# Edits to a minibinder against a TerB family tellurite resistance protein

The target is a TerB family tellurite resistance protein from Chryseobacterium.

Target sequence: MGILFSTDTVRSLNKRQKLAMLTVVKTISDNATDSTKRLNQQKILTKYLSTFELNDIAMSNYEQHLIRIDLRSLTPNQRDYFIVMGHELLGSIQDRRLEDYNTLFEAFQSYGNITSSEFSGTIERLRGNSY

Starting binder sequence: SKEVEKLRKKIKSMSKEKRENTIIVIRFIKHDLEDKGYDLSPYNLKGIDLSDGKPSDKDLKTILDFIKEFEKIQEELKNQ

The two are predicted to dock like this:
Amino acid sequence: MGILFSTDTVRSLNKRQKLAMLTVVKTISDNATDSTKRLNQQKILTKYLSTFELNDIAMSNYEQHLIRIDLRSLTPNQRDYFIVMGHELLGSIQDRRLEDYNTLFEAFQSYGNITSSEFSGTIERLRGNSY
Amino acid sequence: SKEVEKLRKKIKSMSKEKRENTIIVIRFIKHDLEDKGYDLSPYNLKGIDLSDGKPSDKDLKTILDFIKEFEKIQEELKNQ
């Protein structure tokens, strides 16, 4: 069962919120040590750049120290969207060692300031069942 | 079993945060593979909590069996 969001959620995000989310994904992608992982994560970054109608110039102009402030401004529904983005990022790993998943999840939590309980709670609620 | 005790020691050696993340990741992998058509219904991961570092033998066996199936699937995909 997939997880769906309305276009209303994307429209509710302001530019800084979008850039904060994109910067988390870009930072994870830039730190990938394996070329296959980096390529898959860049595909996700490209998808969200398109969805948010933003580009690399907008990202280069974003002040990364604002990430925590801008992510804190997310409403609950917007935070659910960001968590699903992280869930999609976890699904980008094709070489499926458990440690690769742990590393990516820890990076998403650190850069995105998302706790384990927030992540699991949102995914359980949106999938319509508990884990 | 020797494998169960090895897993128990590995889990106990983790920080609490790492244990919490590990079970979330394991559940993620199960659901991701199920979305792709694998039947993983025999591996009931619901309610398994590693945070205190003292999972039951039953929970460890379930995790171990799931990890073995995950590794088998990975090997099959590698050979395609």

All structures and binding effects described here are computed predictions, not measurements.

## Round 1: Arg27→Glu and Lys46→Trp

In the starting design, which is the initial reference, Arg27 on the binder's second helix rests against target Tyr131, and the binder's loop residue Lys46 grazes target Ser130. After both edits, the binder is predicted to hold the target far more loosely than the reference does.

Glu27 gives up the tyrosine contact and lies near target Glu124, Trp46 finds no lasting partner, and binder Phe70 leaves target Arg97. Repulsion between the glutamates is a plausible cause, although the two edits cannot be separated here.

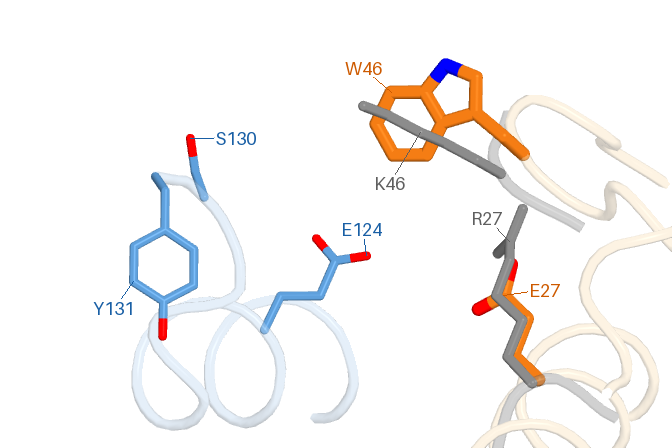
Arg27→Glu and Lys46→Trp near target Glu124, Ser130 and Tyr131, with old side chains in gray, new ones in orange and target residues in blue. In every panel, a dashed line is a polar contact in that particular model; a bond that most other predictions lack is treated as absent in the text.

## Round 2: His31→Gln and Asp35→Tyr

Binder His31 lies against target Arg127 and Tyr131, while binder Asp35 forms a salt bridge with that arginine and a hydrogen bond to the backbone of target Met1. The predicted affinity of the double variant trails far behind that of the reference.

Gln31 only brushes target His87, Arg127, Asn129 and Tyr131, and Tyr35 makes no persistent contact. Removing both the ring and the negative charge beside Arg127 probably undoes this patch.

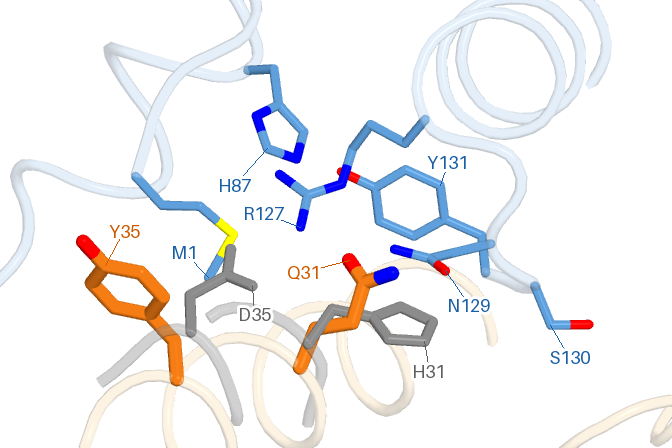
His31→Gln and Asp35→Tyr with target Met1, His87, Arg127, Asn129, Ser130 and Tyr131.

## Round 3: Thr22→Tyr and Phe28→His

Binder Thr22 makes marginal contact with target Asn102, and binder Phe28 nestles among target His87, Leu90, Gly91 and Tyr101. According to the prediction, these edits make the binder much worse at holding the target.

The variant cannot be placed reliably, so its contacts are unknown. A polar histidine may suit the largely nonpolar site poorly, a bulky tyrosine may crowd the interface, or both.

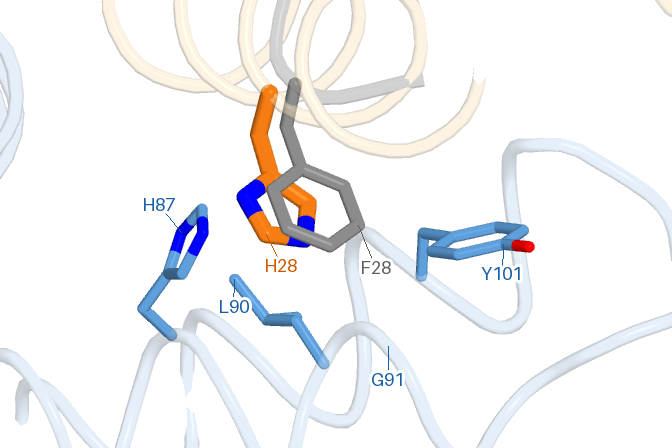
Phe28→His with target His87, Leu90, Gly91 and Tyr101.

## Round 4: Asn21→Val and Leu33→Met

Binder Asn21 sits against target Phe105 and hydrogen-bonds to target Gln109 and Ser116; binder Leu33 has no regular partner on the target. The edited binder is expected to bind less avidly than the reference.

Val21 contacts target Asn102, Phe105 and Glu106, and binder Thr22 gains a hydrogen bond to Asn102, while Met33 remains unengaged. Valine cannot reproduce the amide's hydrogen bonds, which is the likeliest explanation, though neither edit is tested alone.

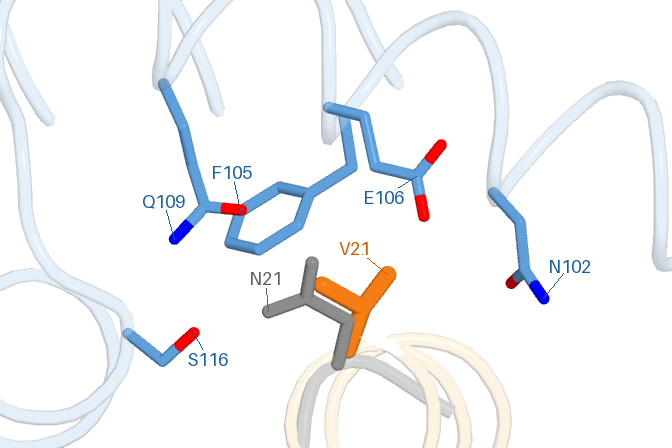
Asn21→Val with target Asn102, Phe105, Glu106, Gln109 and Ser116.

## Round 5: Lys46→Leu

This edit replaces only the binder's loop lysine that grazes target Ser130. The modelled result is likely a poorer binder than the reference.

Leu46 does not engage the target, and binder Phe70 again leaves target Arg97. These small changes hardly explain the result. Since tryptophan also accompanied a decline, this loop position may prefer a polar or positive side chain.

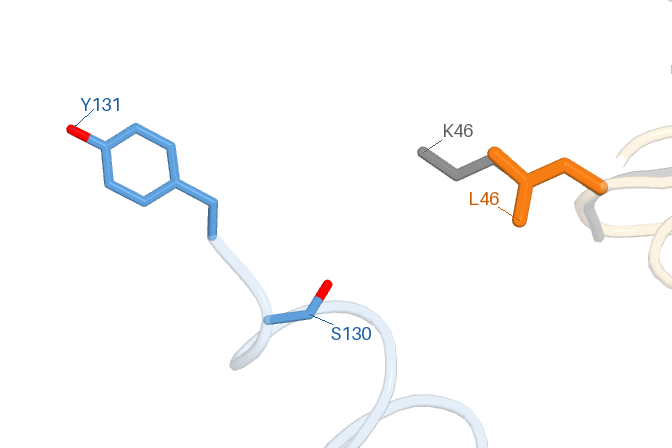
Lys46→Leu with target Ser130 and Tyr131.

## Round 6: Asp32→Glu and Leu33→Phe

Neither Asp32 nor Leu33 of the binder touches the target consistently. With both replaced, the predicted grip neither tightens nor loosens appreciably, and the starting design remains the reference.

Glu32 skims target His87, Gly91 and Gln94, and Phe33 skims target Asp95 and Tyr101. Binder Lys36 now lies against Gln94 and hydrogen-bonds to it, but binder Phe70 and Gln74 lose their packing with target Arg97 and Arg96, respectively. Gains and losses may cancel.

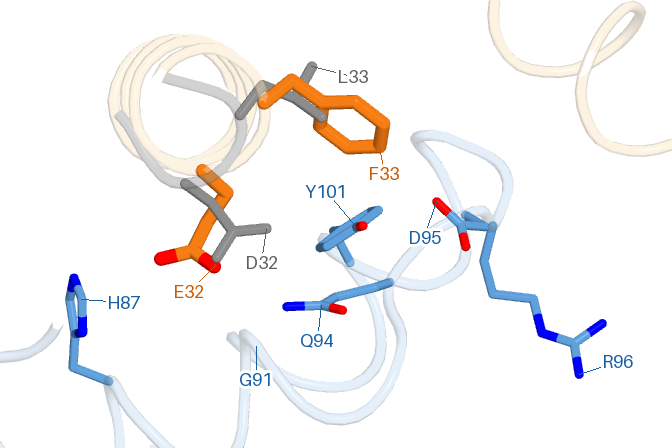
Asp32→Glu and Leu33→Phe with target His87, Gly91, Gln94, Asp95, Arg96 and Tyr101.

## Round 7: Glu17→Lys and Val25→Ile

Binder Glu17 has no stable target contact, whereas binder Val25 fits against target Leu98, Tyr101, Asn102 and Phe105. After these edits, the binder is predicted to hold the target more tightly than the reference does. Both are carried forward into the new reference.

Ile25 reaches target Leu90 and keeps Leu98, Tyr101 and Phe105, while Lys17 just meets target Gln109. Isoleucine's extra carbon plausibly fills the hydrophobic site better, but the charge reversal could also contribute. Binder Phe70 leaves target Arg97 here too, so that contact appears dispensable.

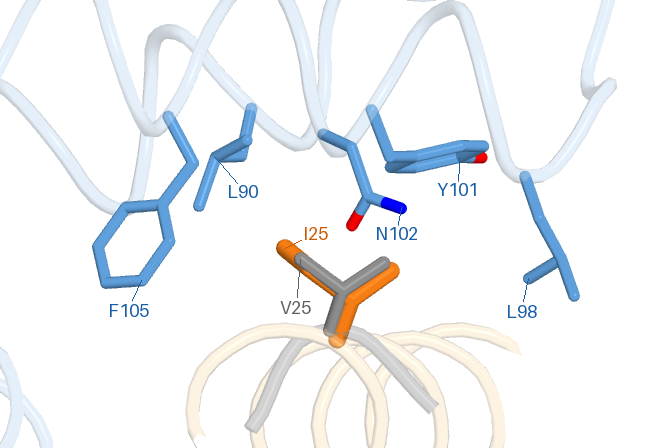
Val25→Ile with target Leu90, Leu98, Tyr101, Asn102 and Phe105.

## Round 8: Phe28→His and Leu33→Asn

Binder Phe28 occupies the site lined by target His87, Leu90, Gly91 and Tyr101, and binder Leu33 makes no sustained target contact. The computed affinity with these edits falls far below that of the reference.

His28 contacts His87 and Leu90 and hydrogen-bonds to His87 and the Gly91 backbone, but no longer packs against Tyr101. Asn33 stays unengaged, binder Ile25 loses Leu90, and binder Phe70 gains target Asp95. Together with round 3, this suggests that polar bonds cannot replace the phenyl ring's nonpolar fit, although His28 is accompanied by another edit both times.

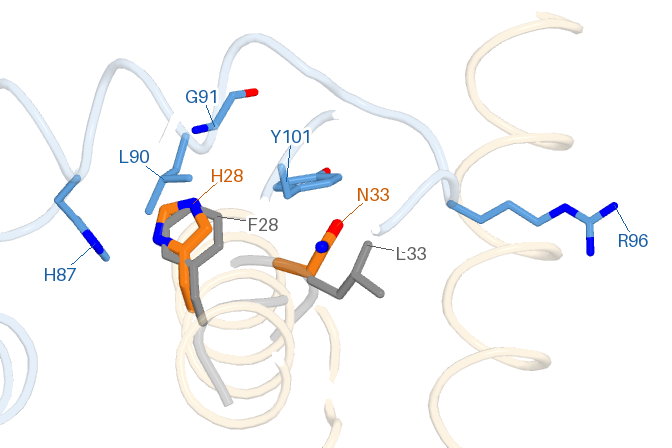
Phe28→His and Leu33→Asn with target His87, Leu90, Gly91, Arg96 and Tyr101.

## Round 9: Thr22→Gln

Binder Thr22, on the second helix, only just reaches target Asn102. According to the prediction, glutamine here makes the binder better at holding the target. The edit joins Lys17 and Ile25 in the new reference.

Gln22 hydrogen-bonds to Asn102, and binder Phe70 regains target Arg97. The gain belongs to this edit alone, probably because a longer, flexible side chain brings its amide within easy reach of the target's amide.

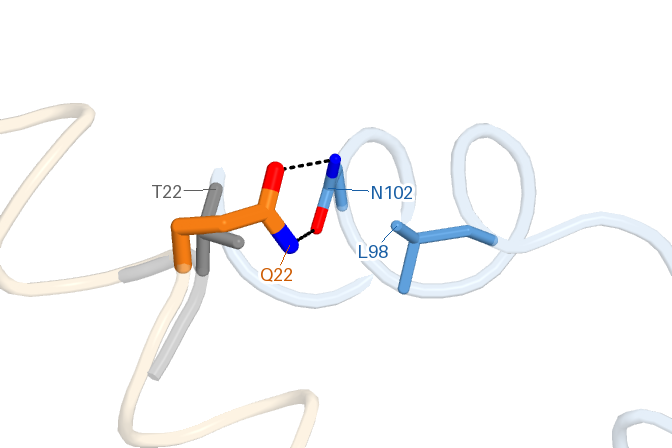
Thr22→Gln with target Leu98 and Asn102.

## Round 10: Ile25→Trp and Asp35→Ile

In the current reference, binder Ile25 sits against target Leu90, Tyr101 and Phe105, and binder Asp35 links target Arg127 and the Met1 backbone. The double variant is expected to bind far less avidly than the reference.

No dependable binding arrangement emerges. Tryptophan may be too large for a site that accommodates valine and isoleucine, and Ile35 cannot form a salt bridge. Either could account for the decline.

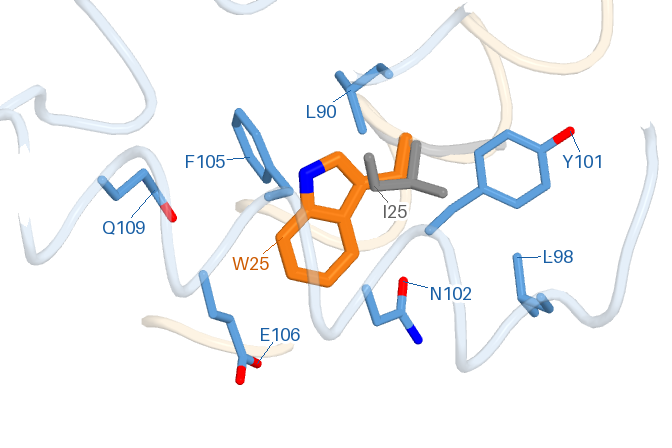
Ile25→Trp, with the variant laid onto the reference's pose, among target Leu90, Leu98, Tyr101, Asn102, Phe105, Glu106 and Gln109.

## Round 11: Glu20→Lys

Binder Glu20 lightly touches target Ser116. With lysine in its place, the design is predicted to be roughly on par with the reference, and the edit is not kept.

Lys20 hydrogen-bonds to target Ser117. Such a bond at the interface's edge probably competes with water and adds little.

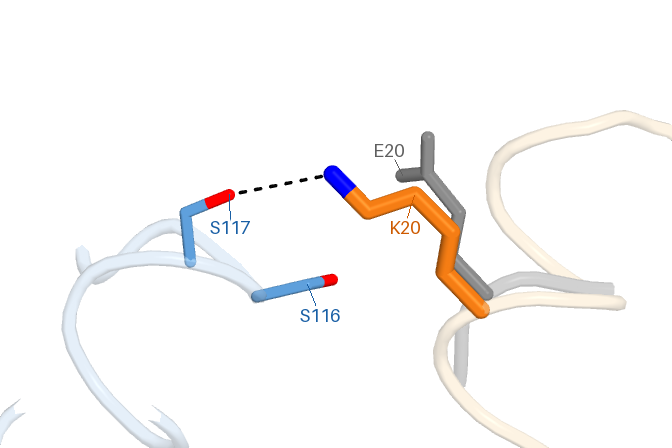
Glu20→Lys with target Ser116 and Ser117.

## Round 12: Glu20→Lys and Asp35→Glu

Binder Glu20 again starts beside target Ser116, while binder Asp35 pairs with target Arg127 and the Met1 backbone. The modelled grip of this variant is essentially unchanged, so the reference stands.

Lys20 merely brushes target Ser116 and Ser117. Glu35 preserves the salt bridge but not the backbone hydrogen bond. Given the large predicted losses in variants carrying Tyr35 or Ile35, the negative charge seems to matter more than the exact side-chain length.

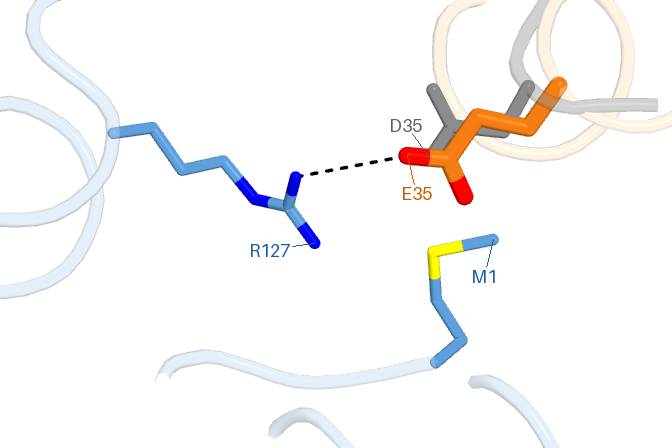
Asp35→Glu with target Met1 and Arg127.

## Round 13: Leu33→Glu and Lys36→Leu

Binder Leu33 and Lys36, both on the second helix, lack persistent target contacts in the reference. After these edits, the binder is predicted to hold the target much more loosely.

Glu33 and binder Asp32 form salt bridges with target Arg96, which Leu36 grazes. Meanwhile, binder Lys18 loses its salt bridge to target Glu106, and binder Ile25 and Phe70 lose target Leu90 and Leu98, respectively. The new charge pairing may pull the binder out of position. Alternatively, since Asn33 also accompanied a large decline, Leu33 may support the binder's own fold.

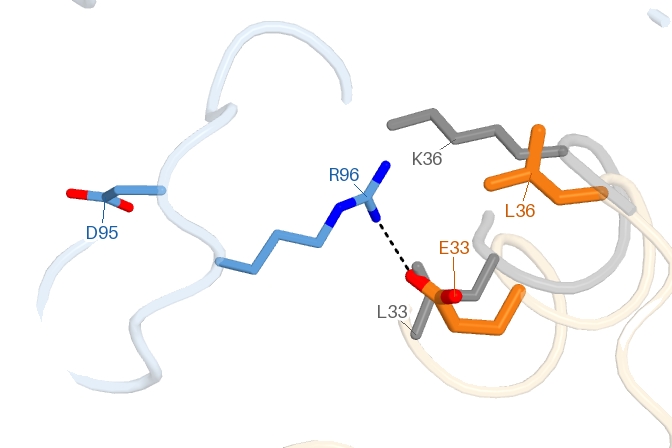
Lys36→Leu and Leu33→Glu with target Asp95 and Arg96.

## Round 14: Arg27→Met

Binder Arg27 lies against the ring of target Tyr131. The predicted affinity conferred by methionine trails that of the reference.

Met27 has no lasting target contact. Binder Ile25 shifts from target Leu90 to Asn102, the Lys18 salt bridge to target Glu106 disappears, and binder Phe70 leaves target Arg97. Neither methionine nor glutamate retains Tyr131, suggesting that arginine's flat, positive end suits the aromatic ring and the nearby target Glu124.

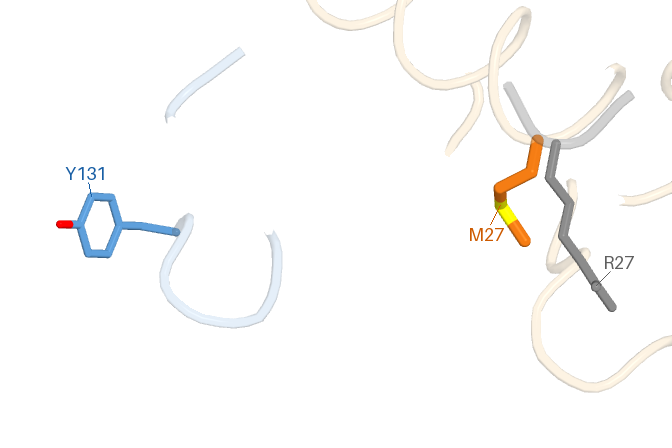
Arg27→Met with target Tyr131.

## Round 15: Ile29→Leu

Binder Ile29 rests on target Tyr101. According to the prediction, its isomer leucine makes the binder worse at holding the target.

Leu29 keeps Tyr101 and adds target Leu98. However, binder Phe70 loses target Arg97 and Leu98, and binder Gln74 loses a hydrogen bond to the backbone of target Arg96. Leucine's different branching may intrude where the binder's third helix meets this target loop.

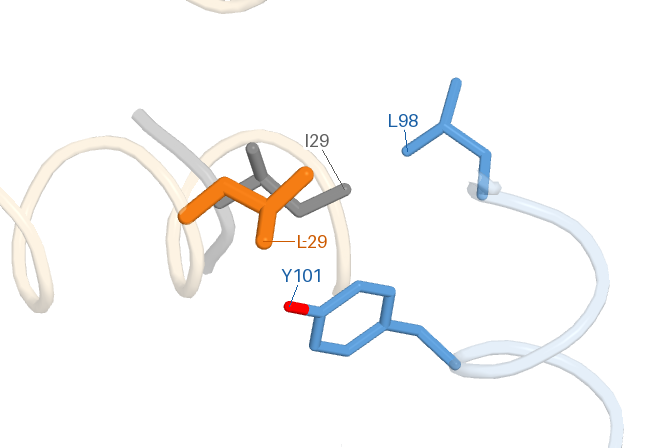
Ile29→Leu with target Leu98 and Tyr101.

## Round 16: Lys18→Arg

Binder Lys18 forms a salt bridge with target Glu106. The binder with arginine here is expected to bind about as avidly as the reference, and the edit is not adopted.

Arg18 bridges both target Glu99 and Glu106 and lies against target Asn102, while binder His31 gains target Asn129. Binder Phe70 loses target Leu98, and binder Gln74 loses its bond to the target's Arg96 backbone. These changes may offset each other, and either positive residue appears to serve.

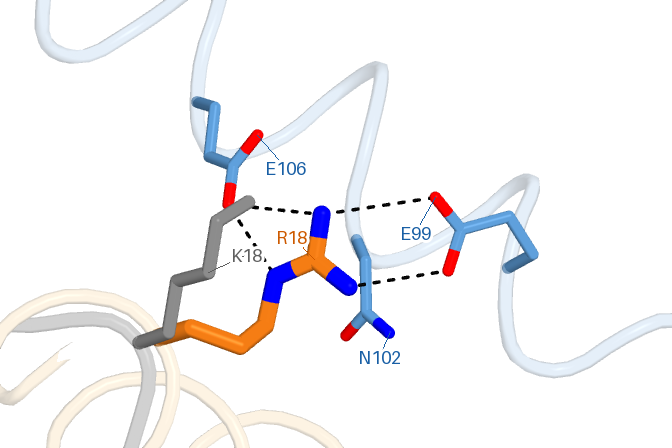
Lys18→Arg with target Glu99, Asn102 and Glu106.

## The resulting design

The best design overall is that of round 9, carrying Glu17→Lys, Thr22→Gln and Val25→Ile. It is predicted to bind far better than the starting design, and its interface is modelled with confidence.

Final binder sequence: SKEVEKLRKKIKSMSKKKRENQIIIIRFIKHDLEDKGYDLSPYNLKGIDLSDGKPSDKDLKTILDFIKEFEKIQEELKNQ

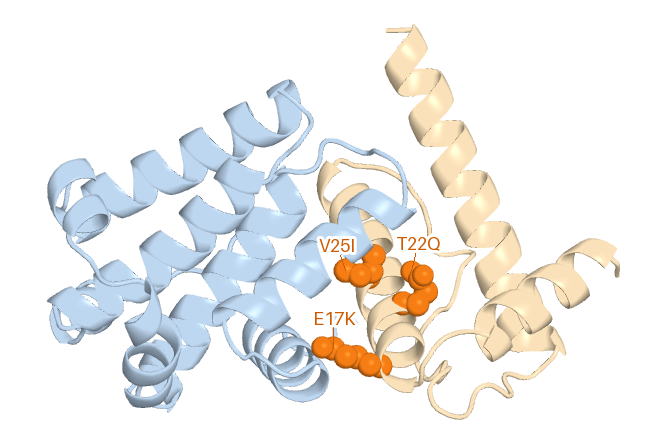
The whole final complex, with the target in pale blue, the binder in pale orange and the side chains that differ from the start as orange spheres.

## What the predictions favor

The predictions favor a closely fitted hydrophobic face on the binder's second helix. Binder Ile25, Phe28 and Ile29 surround target Tyr101, with Ile25 and Phe28 also meeting target Leu90. Binder Ile24, which is never varied, covers target Phe105, Ser116, Phe119 and Ser120. The preferred side chains are medium-sized and β-branched at positions 25 and 29, and nonpolar and aromatic at 28.

Around this core, the predictions favor amides at binder positions 21 and 22, for target Gln109 and Ser116 and for target Asn102, respectively. They also favor a positive residue at 18 for target Glu106, arginine at 27 and histidine at 31 against target Tyr131, and an acid at 35 for target Arg127. On the third helix, binder Phe70, Gln74 and Leu77 contact the target stretch from Asp95 to Leu98, though none is edited directly.

Single edits argue against Met27, Leu29 and Leu46. Paired edits, with less certainty, argue against Val21, Trp25, Glu27, His28 and Gln31, polar residues at 33, and loss of the charge at 35. Added hydrogen bonds or salt bridges bring no predicted benefit in the variants where they come at the expense of existing packing.